Mutating a minibinder against Klebsiella lysozyme

The target is a lysozyme from Klebsiella, or possibly one domain of it. The site combines a loop rich in aromatic residues with the following helix, whose hydrophobic face is bordered by polar and charged groups.

Target sequence: MSPTTPSLSQQGLDFIKRTQGLALAPYRDESGLRVIGYGHVLNDYETFSHFTREVAETLLIIDLLQCQRELQQHLRIPLNQSQYDALVSLAFNCGPASPALNTILTHLNHQRFPEALTAWENIRNGRQQRHEECTIFKSRTD

The starting minibinder, 84 residues long: MEEFRRLLERELERVARRRNLPPSTLERARELAEEALEAIRELKSQEERAEALAEMYIRDRSNEMRIVMYAIFMAMYELLRRRR

Structure prediction before any mutation:
Amino acid sequence: MSPTTPSLSQQGLDFIKRTQGLALAPYRDESGLRVIGYGHVLNDYETFSHFTREVAETLLIIDLLQCQRELQQHLRIPLNQSQYDALVSLAFNCGPASPALNTILTHLNHQRFPEALTAWENIRNGRQQRHEECTIFKSRTD
Amino acid sequence: MEEFRRLLERELERVARRRNLPPSTLERARELAEEALEAIRELKSQEERAEALAEMYIRDRSNEMRIVMYAIFMAMYELLRRRR
Repeated sequence: MSPTTPSLSQQGLDFIKRTQGLALAPYRDESGLRVIGYGHVLNDYETFSHFTREVAETLLIIDLLQCQRELQQHLRIPLNQSQYDALVSLAFNCGPASPALNTILTHLNHQRFPEALTAWENIRNGRQQRHEECTIFKSRTD
Repeated sequence: MEEFRRLLERELERVARRRNLPPSTLERARELAEEALEAIRELKSQEERAEALAEMYIRDRSNEMRIVMYAIFMAMYELLRRRR
């Protein structure tokens, strides 16, 4: 609904690439999910065996554009660039229909920032990454 | 590009055999694949092509579109692998 919603910045993309790491072959994460590229969770039809870096980057771009469009559909308040970049990273890691993401978005939409950040920090999956996201969310954008 | 189109069709046929897809499902996937190719045909950058594909996937979450997205990436991987 915001007329001036930012798009993911290069700095935000670089953060996501760094924290996800690059896998050119499938592996199972600690939850048992099959993952390839920059944190892409394989679906039932995907039998990818190997990627080049270029393929992994293209897939990440598509995954992140989907995350951004889903956020734009649900987010009702304006965010600055750092806040938005952090939220995209969270959305990518949680995936669609995540109860934790929905809780955080609800708090943000009611401008309950401390409650949103508390819920964000309490996500058990990827705690160091969630902490880094929260740090970015609270930082000044220069 | 003609080579990418051929690779994409090959990957669609491979998925259809592996998953024993109904002929109607494969035909729908072929229609969606043609729409995707037309959407990216005149786009010059990787970013623009990825955005167009993402918009199609956002608008159509069917299993047929998931199959097409998979086939596109397999074809892209094969094309890029061959260019060394």

The binder lays helix 3 against the target helix, while helix 4 spans that helix and the loop, and helix 1 reaches the loop's edge. All structures and outcomes here are predictions, with no experiment behind them. Mutations are always in the binder, and each step is compared with the baseline, the best design so far.

1. Arg19 to Leu, Phe73 to His and Tyr77 to Ile are together predicted to be very harmful. In the baseline, Arg19 hydrogen bonds to the target's Asp44 backbone, Phe73 sits among target Phe48, Thr58, Leu59 and Ile62, and Tyr77 covers target His50 to Thr52. The mutant has no reliable pose, perhaps because it both removes a hydrogen bond donor and puts a polar ring in a greasy patch.

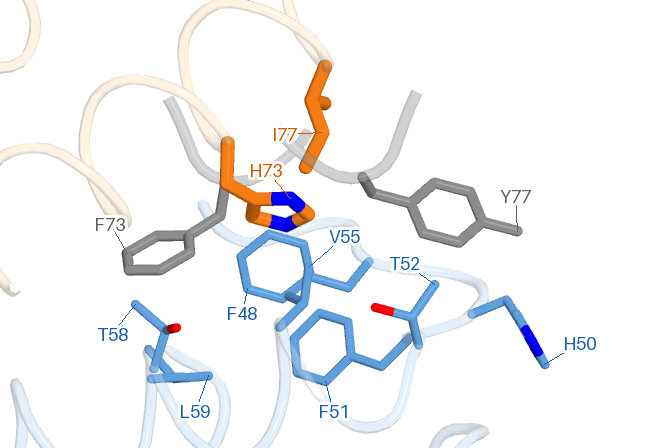
Phe73 to His and Tyr77 to Ile near target Phe48 and Phe51, with old side chains gray, new ones orange and target residues blue. In every panel, a dashed line is a polar contact in that particular model; the text counts only contacts that most of the models share.

2. Phe73 to Leu with Tyr77 to Phe is predicted to be harmful. One shrinks the side chain against target Phe48, and the other removes a hydroxyl beside target Thr52. Both look conservative, yet the binder cannot be placed confidently, and their effects cannot be separated.

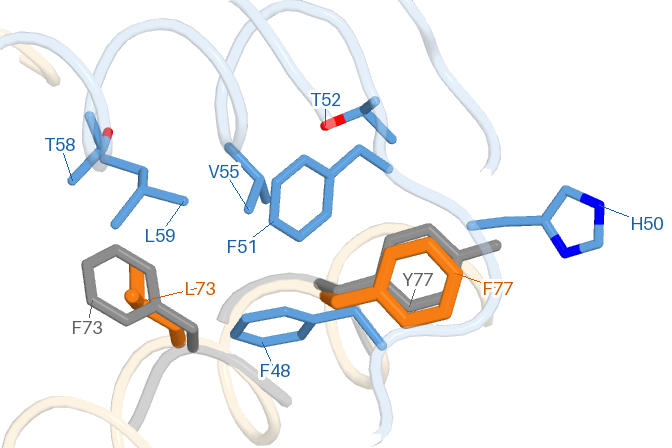
Phe73 to Leu and Tyr77 to Phe, with target Phe48, Thr52 and Leu59.

3. Tyr57 to Thr, Ile67 to Met and Met76 to Ile are predicted to do considerable harm. The original residues touch target Gln66, Tyr45 and Thr58, respectively. Threonine and isoleucine branch close to the backbone and may fit these helical positions poorly, though there is no dependable pose to check.

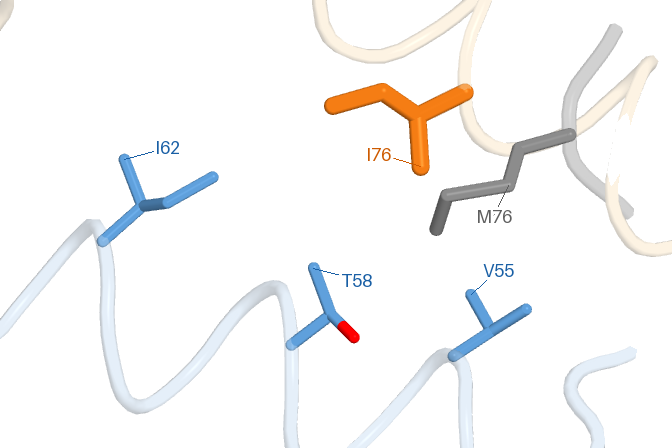
Met76 to Ile beside target Val55, Thr58 and Ile62.

4. Glu51 to Lys, Glu55 to Asn and Tyr77 to His come out as harmful in the prediction. Glu51 rests on target Leu65, and Glu55 forms a salt bridge with target Arg69. The new pose is uncertain, but losing negative charge near that arginine could hurt, as could the smaller ring at 77.

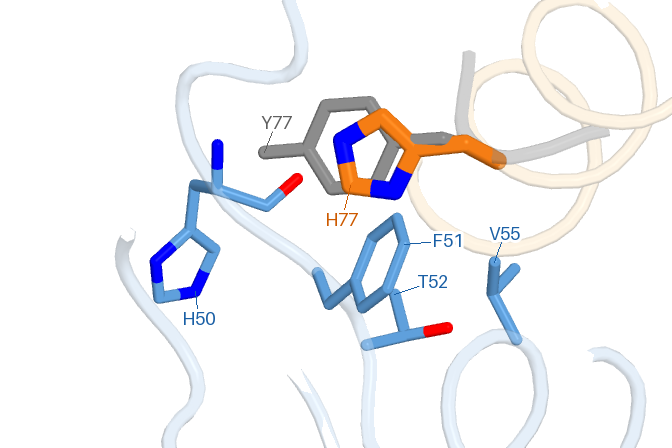
Tyr77 to His beside target His50, Phe51 and Thr52.

5. Ala54 to Met with Glu55 to Asp is predicted to be harmful. Ala54 fits against target Ile62 and Leu65, whereas methionine meets target Ile61 in a shifted pose. The shorter aspartate loses the bridge to target Arg69, and binder Arg19 lets go of the loop. Extra bulk at 54 may be displacing the binder.

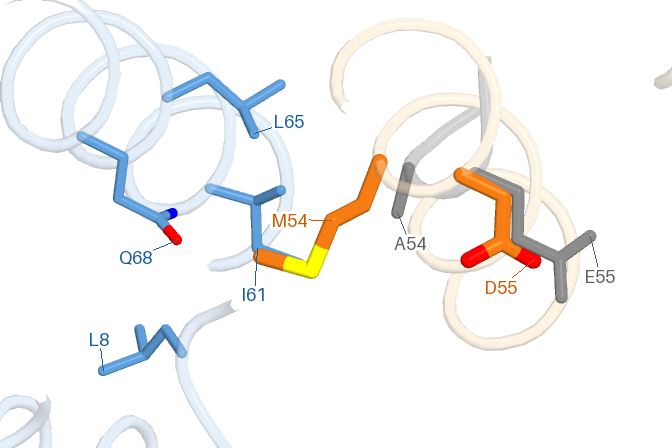
Ala54 to Met and Glu55 to Asp near target Ile61 and Leu65, with the old binder laid onto the new pose.

6. Arg18 to Ile, Arg61 to Gln and Phe73 to Ile are expected to be strongly harmful. Isoleucine cannot replace Arg18's hydrogen bond to target Thr47 and may cover the hydrophobic patch less well than Phe73. Arg61 only grazes target Gln66. No trustworthy pose emerges to show which change matters.

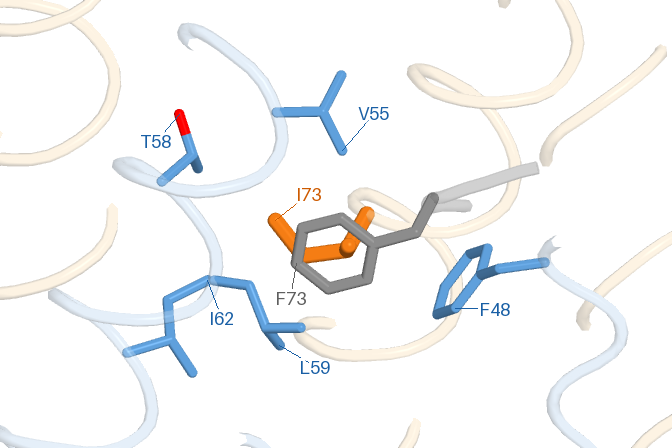
Phe73 to Ile among target Phe48, Leu59 and Ile62.

7. Asn63 to Arg with Tyr77 to Glu is predicted to be helpful, and both enter the baseline. Position 63 keeps its contact with target Tyr45. Where tyrosine only packed, Glu77 hydrogen bonds to the backbone and side chain of target Thr52 while touching Phe51 and Val55. This polar anchor is a plausible source of the gain, although binder Arg61 also picks up a hydrogen bond to target Gln66.

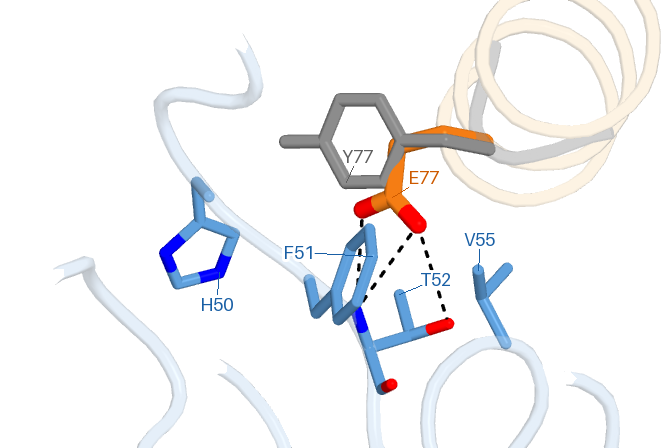
Tyr77 to Glu with target Phe51, Thr52 and Val55.

8. Arg18 to Lys, Gln46 to Met and Phe73 to Trp are predicted to be very harmful. Arg18 now hardly reaches the target, but Gln46 hydrogen bonds to target Thr58 and the Glu54 backbone. Methionine cannot reproduce those bonds, and tryptophan may crowd the patch by target Phe48. The pose is too uncertain to confirm either idea.

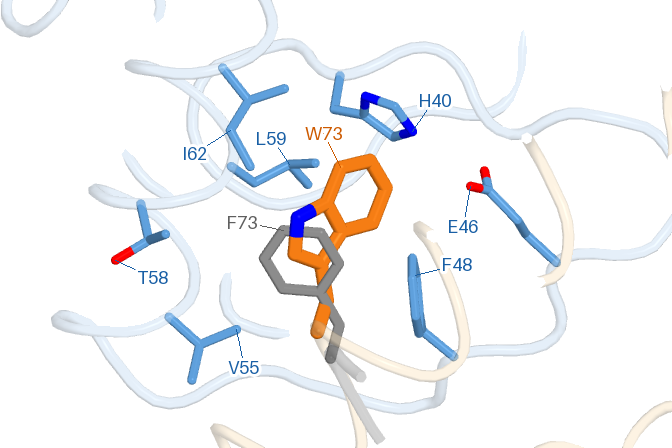
Phe73 to Trp among target Phe48, Val55, Leu59 and Ile62.

9. For Ala50 to Glu, Met69 to Asn and Leu80 to Tyr, the predicted harm is large. Ala50 and Met69 touch target Ile61 and Ile62, respectively, while Leu80 is peripheral. No convincing complex forms, possibly because polar groups would have to shed water against those isoleucines without gaining partners.

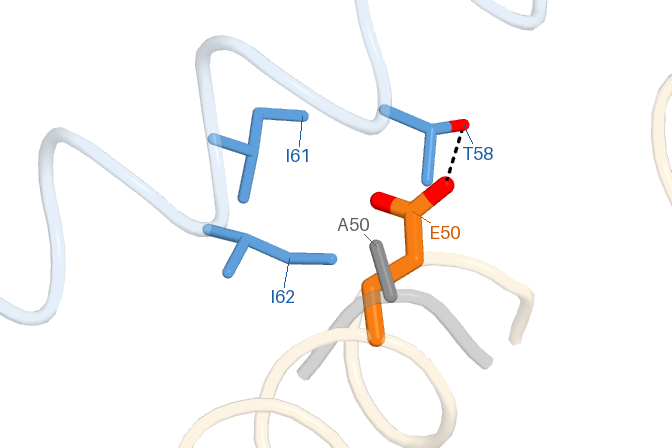
Ala50 to Glu beside target Thr58, Ile61 and Ile62.

10. Tyr57 to Leu, Tyr70 to Ala and Phe73 to Leu are predicted to be very helpful, and all are kept. Leu57 still meets target Gln66. Ala70 gives up a hydrogen bond to target Thr47 and lies against Tyr45 and Glu46, while Leu73 retains only target Phe48. Binder Arg61 trades its bond to target Gln66 for a salt bridge with target Glu70. Smaller side chains may let the surfaces settle together better, though the contacts alone hardly explain so large a gain. Leu73 also appeared in step 2, so its companions seem to matter.

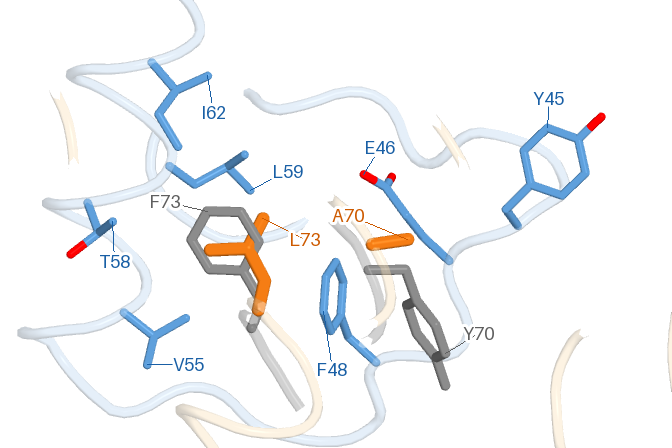
Phe73 to Leu and Tyr70 to Ala, with target Tyr45, Glu46 and Phe48.

11. Arg41 to Lys, Arg66 to Lys and Met74 to Leu are computed to be helpful and join the baseline. Position 41 makes no lasting target contact, and 66 stays on target Tyr45. Leu74 keeps target Phe48 but drops Thr47, and binder Leu73 now reaches target Val55. A neater hydrophobic fit is possible, but the differences are subtle.

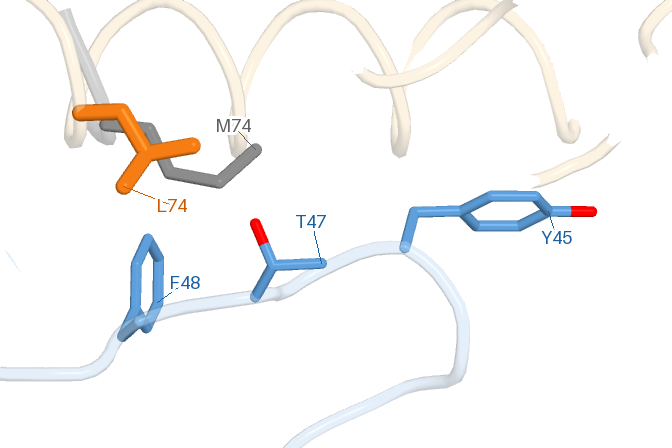
Met74 to Leu beside target Tyr45, Thr47 and Phe48.

12. Ala50 to Pro, Leu53 to Phe and Ile58 to Leu are predicted to be severely harmful. Positions 53 and 58 keep their partners, but 50 moves from target Thr58 and Ile61 to Leu65. Despite new contacts elsewhere, binder Gln46 loses its bond to target Thr58, and binder Ala54 leaves target Ile62. Proline, lacking a backbone amide hydrogen, may distort helix 3.

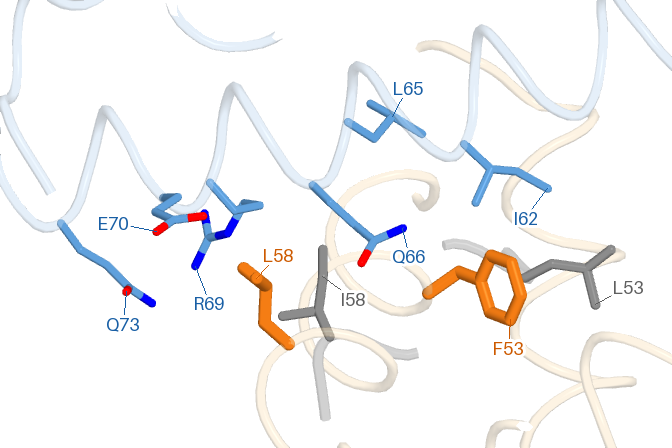
Ile58 to Leu and Leu53 to Phe, with target Ile62, Gln66 and Arg69.

13. Glu77 to Gln with Leu80 to Tyr is predicted to be harmless but no better, so the baseline stands. Gln77 preserves the bonds to target Thr52 and adds one to the His50 backbone. Tyr80 spreads from target Glu54 onto Thr52 and Val55. This suggests that hydrogen bonding matters more than charge at 77.

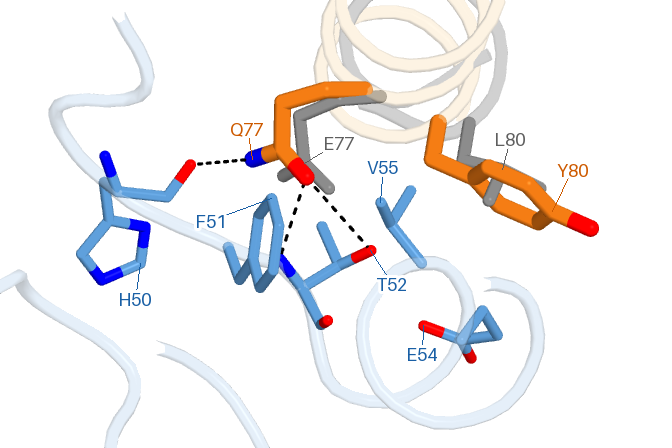
Glu77 to Gln and Leu80 to Tyr near target His50, Thr52 and Glu54.

14. Leu57 to Ala with Lys66 to Phe is expected to be harmful. Alanine scarcely reaches target Gln66, which leucine covered, while phenylalanine stays on target Tyr45. Lost packing at 57 is the visible cost, though removing the charge at 66 could contribute.

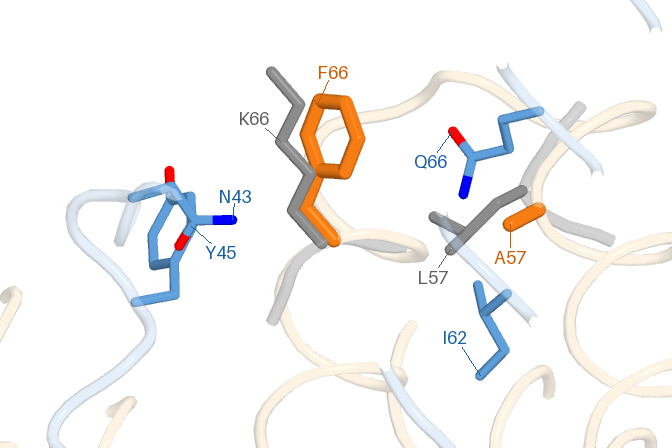
Lys66 to Phe and Leu57 to Ala, with target Tyr45 and Gln66.

15. Ile58 to Phe, Leu73 to Phe and Leu74 to Phe are predicted to be neutral and are not kept. The rings reach more of the target, adding its Gln73 from position 58, its Thr58 and Ile62 from 73, and its Thr47 from 74. Binder Arg18 meanwhile loses target Thr47. Broader contact evidently need not improve the prediction.

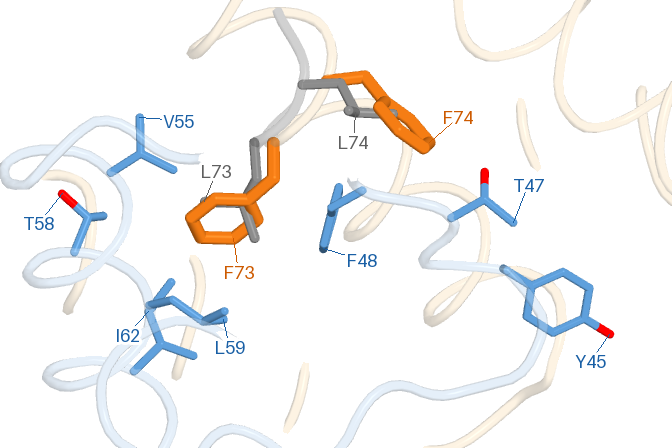
Leu73 to Phe and Leu74 to Phe near target Thr47, Phe48 and Ile62.

16. Gln46 to Glu, Ile58 to Val and Ile67 to Phe are predicted to be very harmful. Val58 and Phe67 keep the old partners, although binder Arg19 stops packing against target Tyr45. Glu46 loses the bonds to target Thr58 and the Glu54 backbone. A carboxylate cannot donate hydrogen bonds as the amide does, and nearby target acids may repel it.

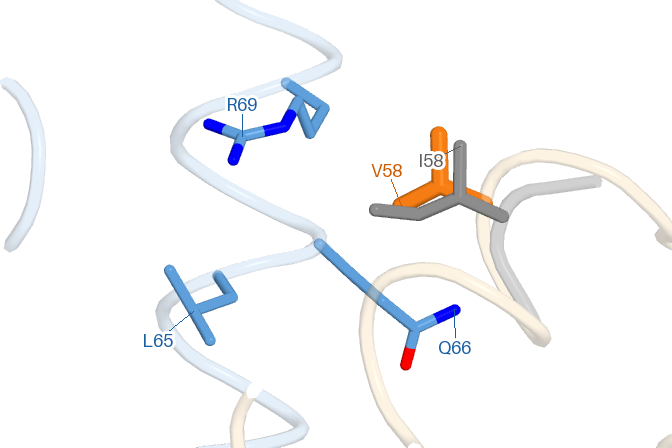
Ile58 to Val beside target Leu65, Gln66 and Arg69.

17. Gln46 to Tyr, Arg61 to Ala and Leu74 to Phe look harmless in the prediction, with no gain to change the baseline. Tyr46 replaces glutamine's bonds with one to target Glu57 and lies along target Glu54, Thr58 and Ile61. That may offset losing the bridge to target Glu70 and most of position 74's contact with target Phe48, or those contacts may be dispensable.

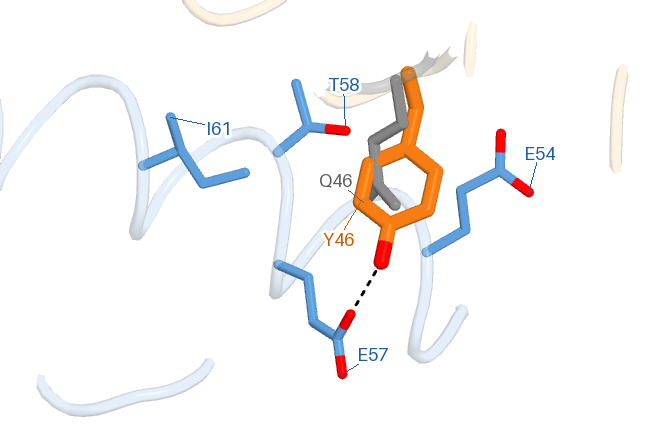
Gln46 to Tyr with target Glu54, Glu57, Thr58 and Ile61.

18. Leu53 to Arg, Leu74 to Met and Glu77 to Val are predicted to do great harm. Arginine puts a charge where leucine met target Ile62, and valine's side chain cannot hydrogen bond to target Thr52. Either seems a likelier cause than restoring Met74 beside target Phe48, but no reliable pose settles it.

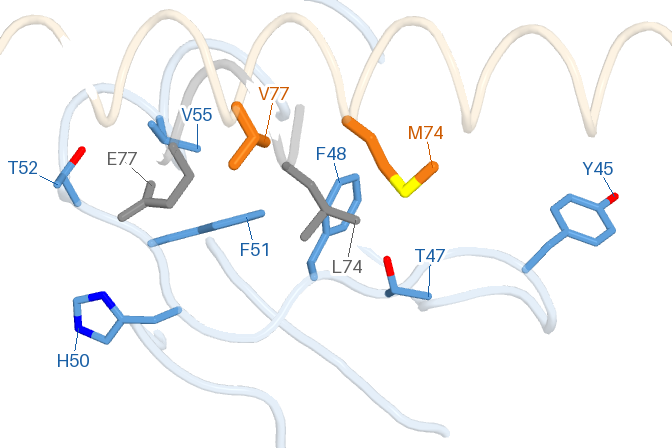
Glu77 to Val and Leu74 to Met near target Phe48 and Thr52.

19. Val15 to Ile, Gln46 to Glu and Ala70 to Arg are predicted to be highly harmful. Val15 only brushes target Tyr45. Glu46 again removes a donor, and arginine may be too large where alanine fits against target Tyr45 and Glu46. The binder's placement is unresolved, so these remain inferences.

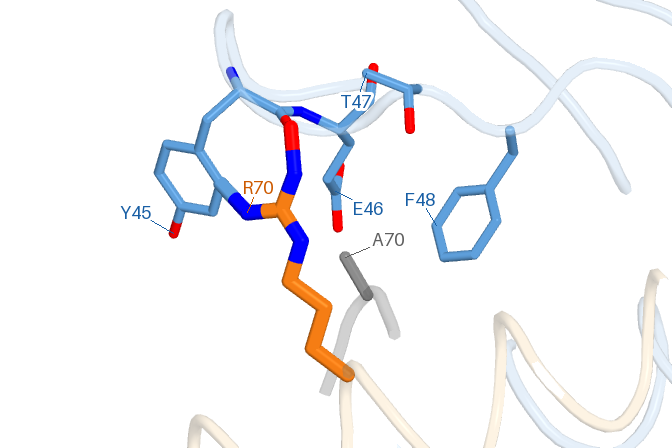
Ala70 to Arg beside target Tyr45, Glu46, Thr47 and Phe48.

The best design is the baseline from step 11, predicted to be far better than the start and modelled with a confident interface. It carries Arg41 to Lys, Tyr57 to Leu, Asn63 to Arg, Arg66 to Lys, Tyr70 to Ala, Phe73 to Leu, Met74 to Leu and Tyr77 to Glu.

Final sequence: MEEFRRLLERELERVARRRNLPPSTLERARELAEEALEAIKELKSQEERAEALAEMLIRDRSREMKIVMAAILLAMEELLRRRR

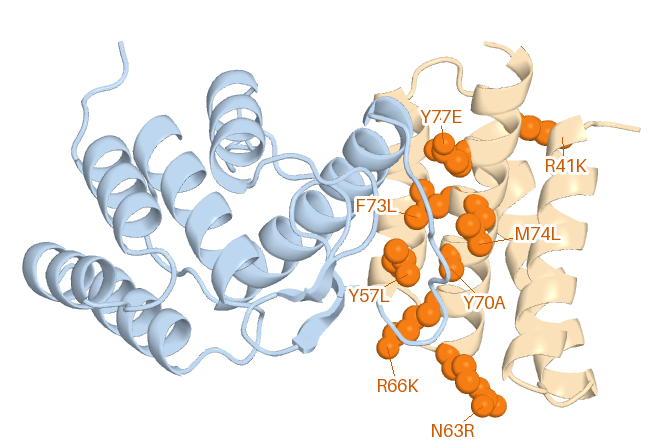
The whole final complex, with the target pale blue, the binder pale orange and side chains that differ from the start as orange spheres.

Since every step combines mutations, the preferences at single positions are inferred. Against target Ile61, Ile62, Leu65 and Gln66, the predictions favor a nonpolar binder face, with alanines at 50 and 54, leucines at 53 and 57, and a hydrophobic residue at 58. Against the target loop, they favor a small residue at 70 and leucines at 73 and 74 on target Phe48, where phenylalanines are tolerated. Binder Arg19, Arg63, Lys66 and Ile67 gather around target Tyr45.

At the edges, the favored designs have polar anchors: glutamate or glutamine at 77 for target Thr52, a donor such as glutamine or tyrosine at 46, and Glu55 for target Arg69. The bridge from binder Arg61 appears less essential. The predictions argue against bulk at 54, proline at 50, charged or polar groups facing the target's isoleucines, glutamate at 46, arginine at 70, histidine, isoleucine or tryptophan at 73, and a purely hydrophobic side chain at 77.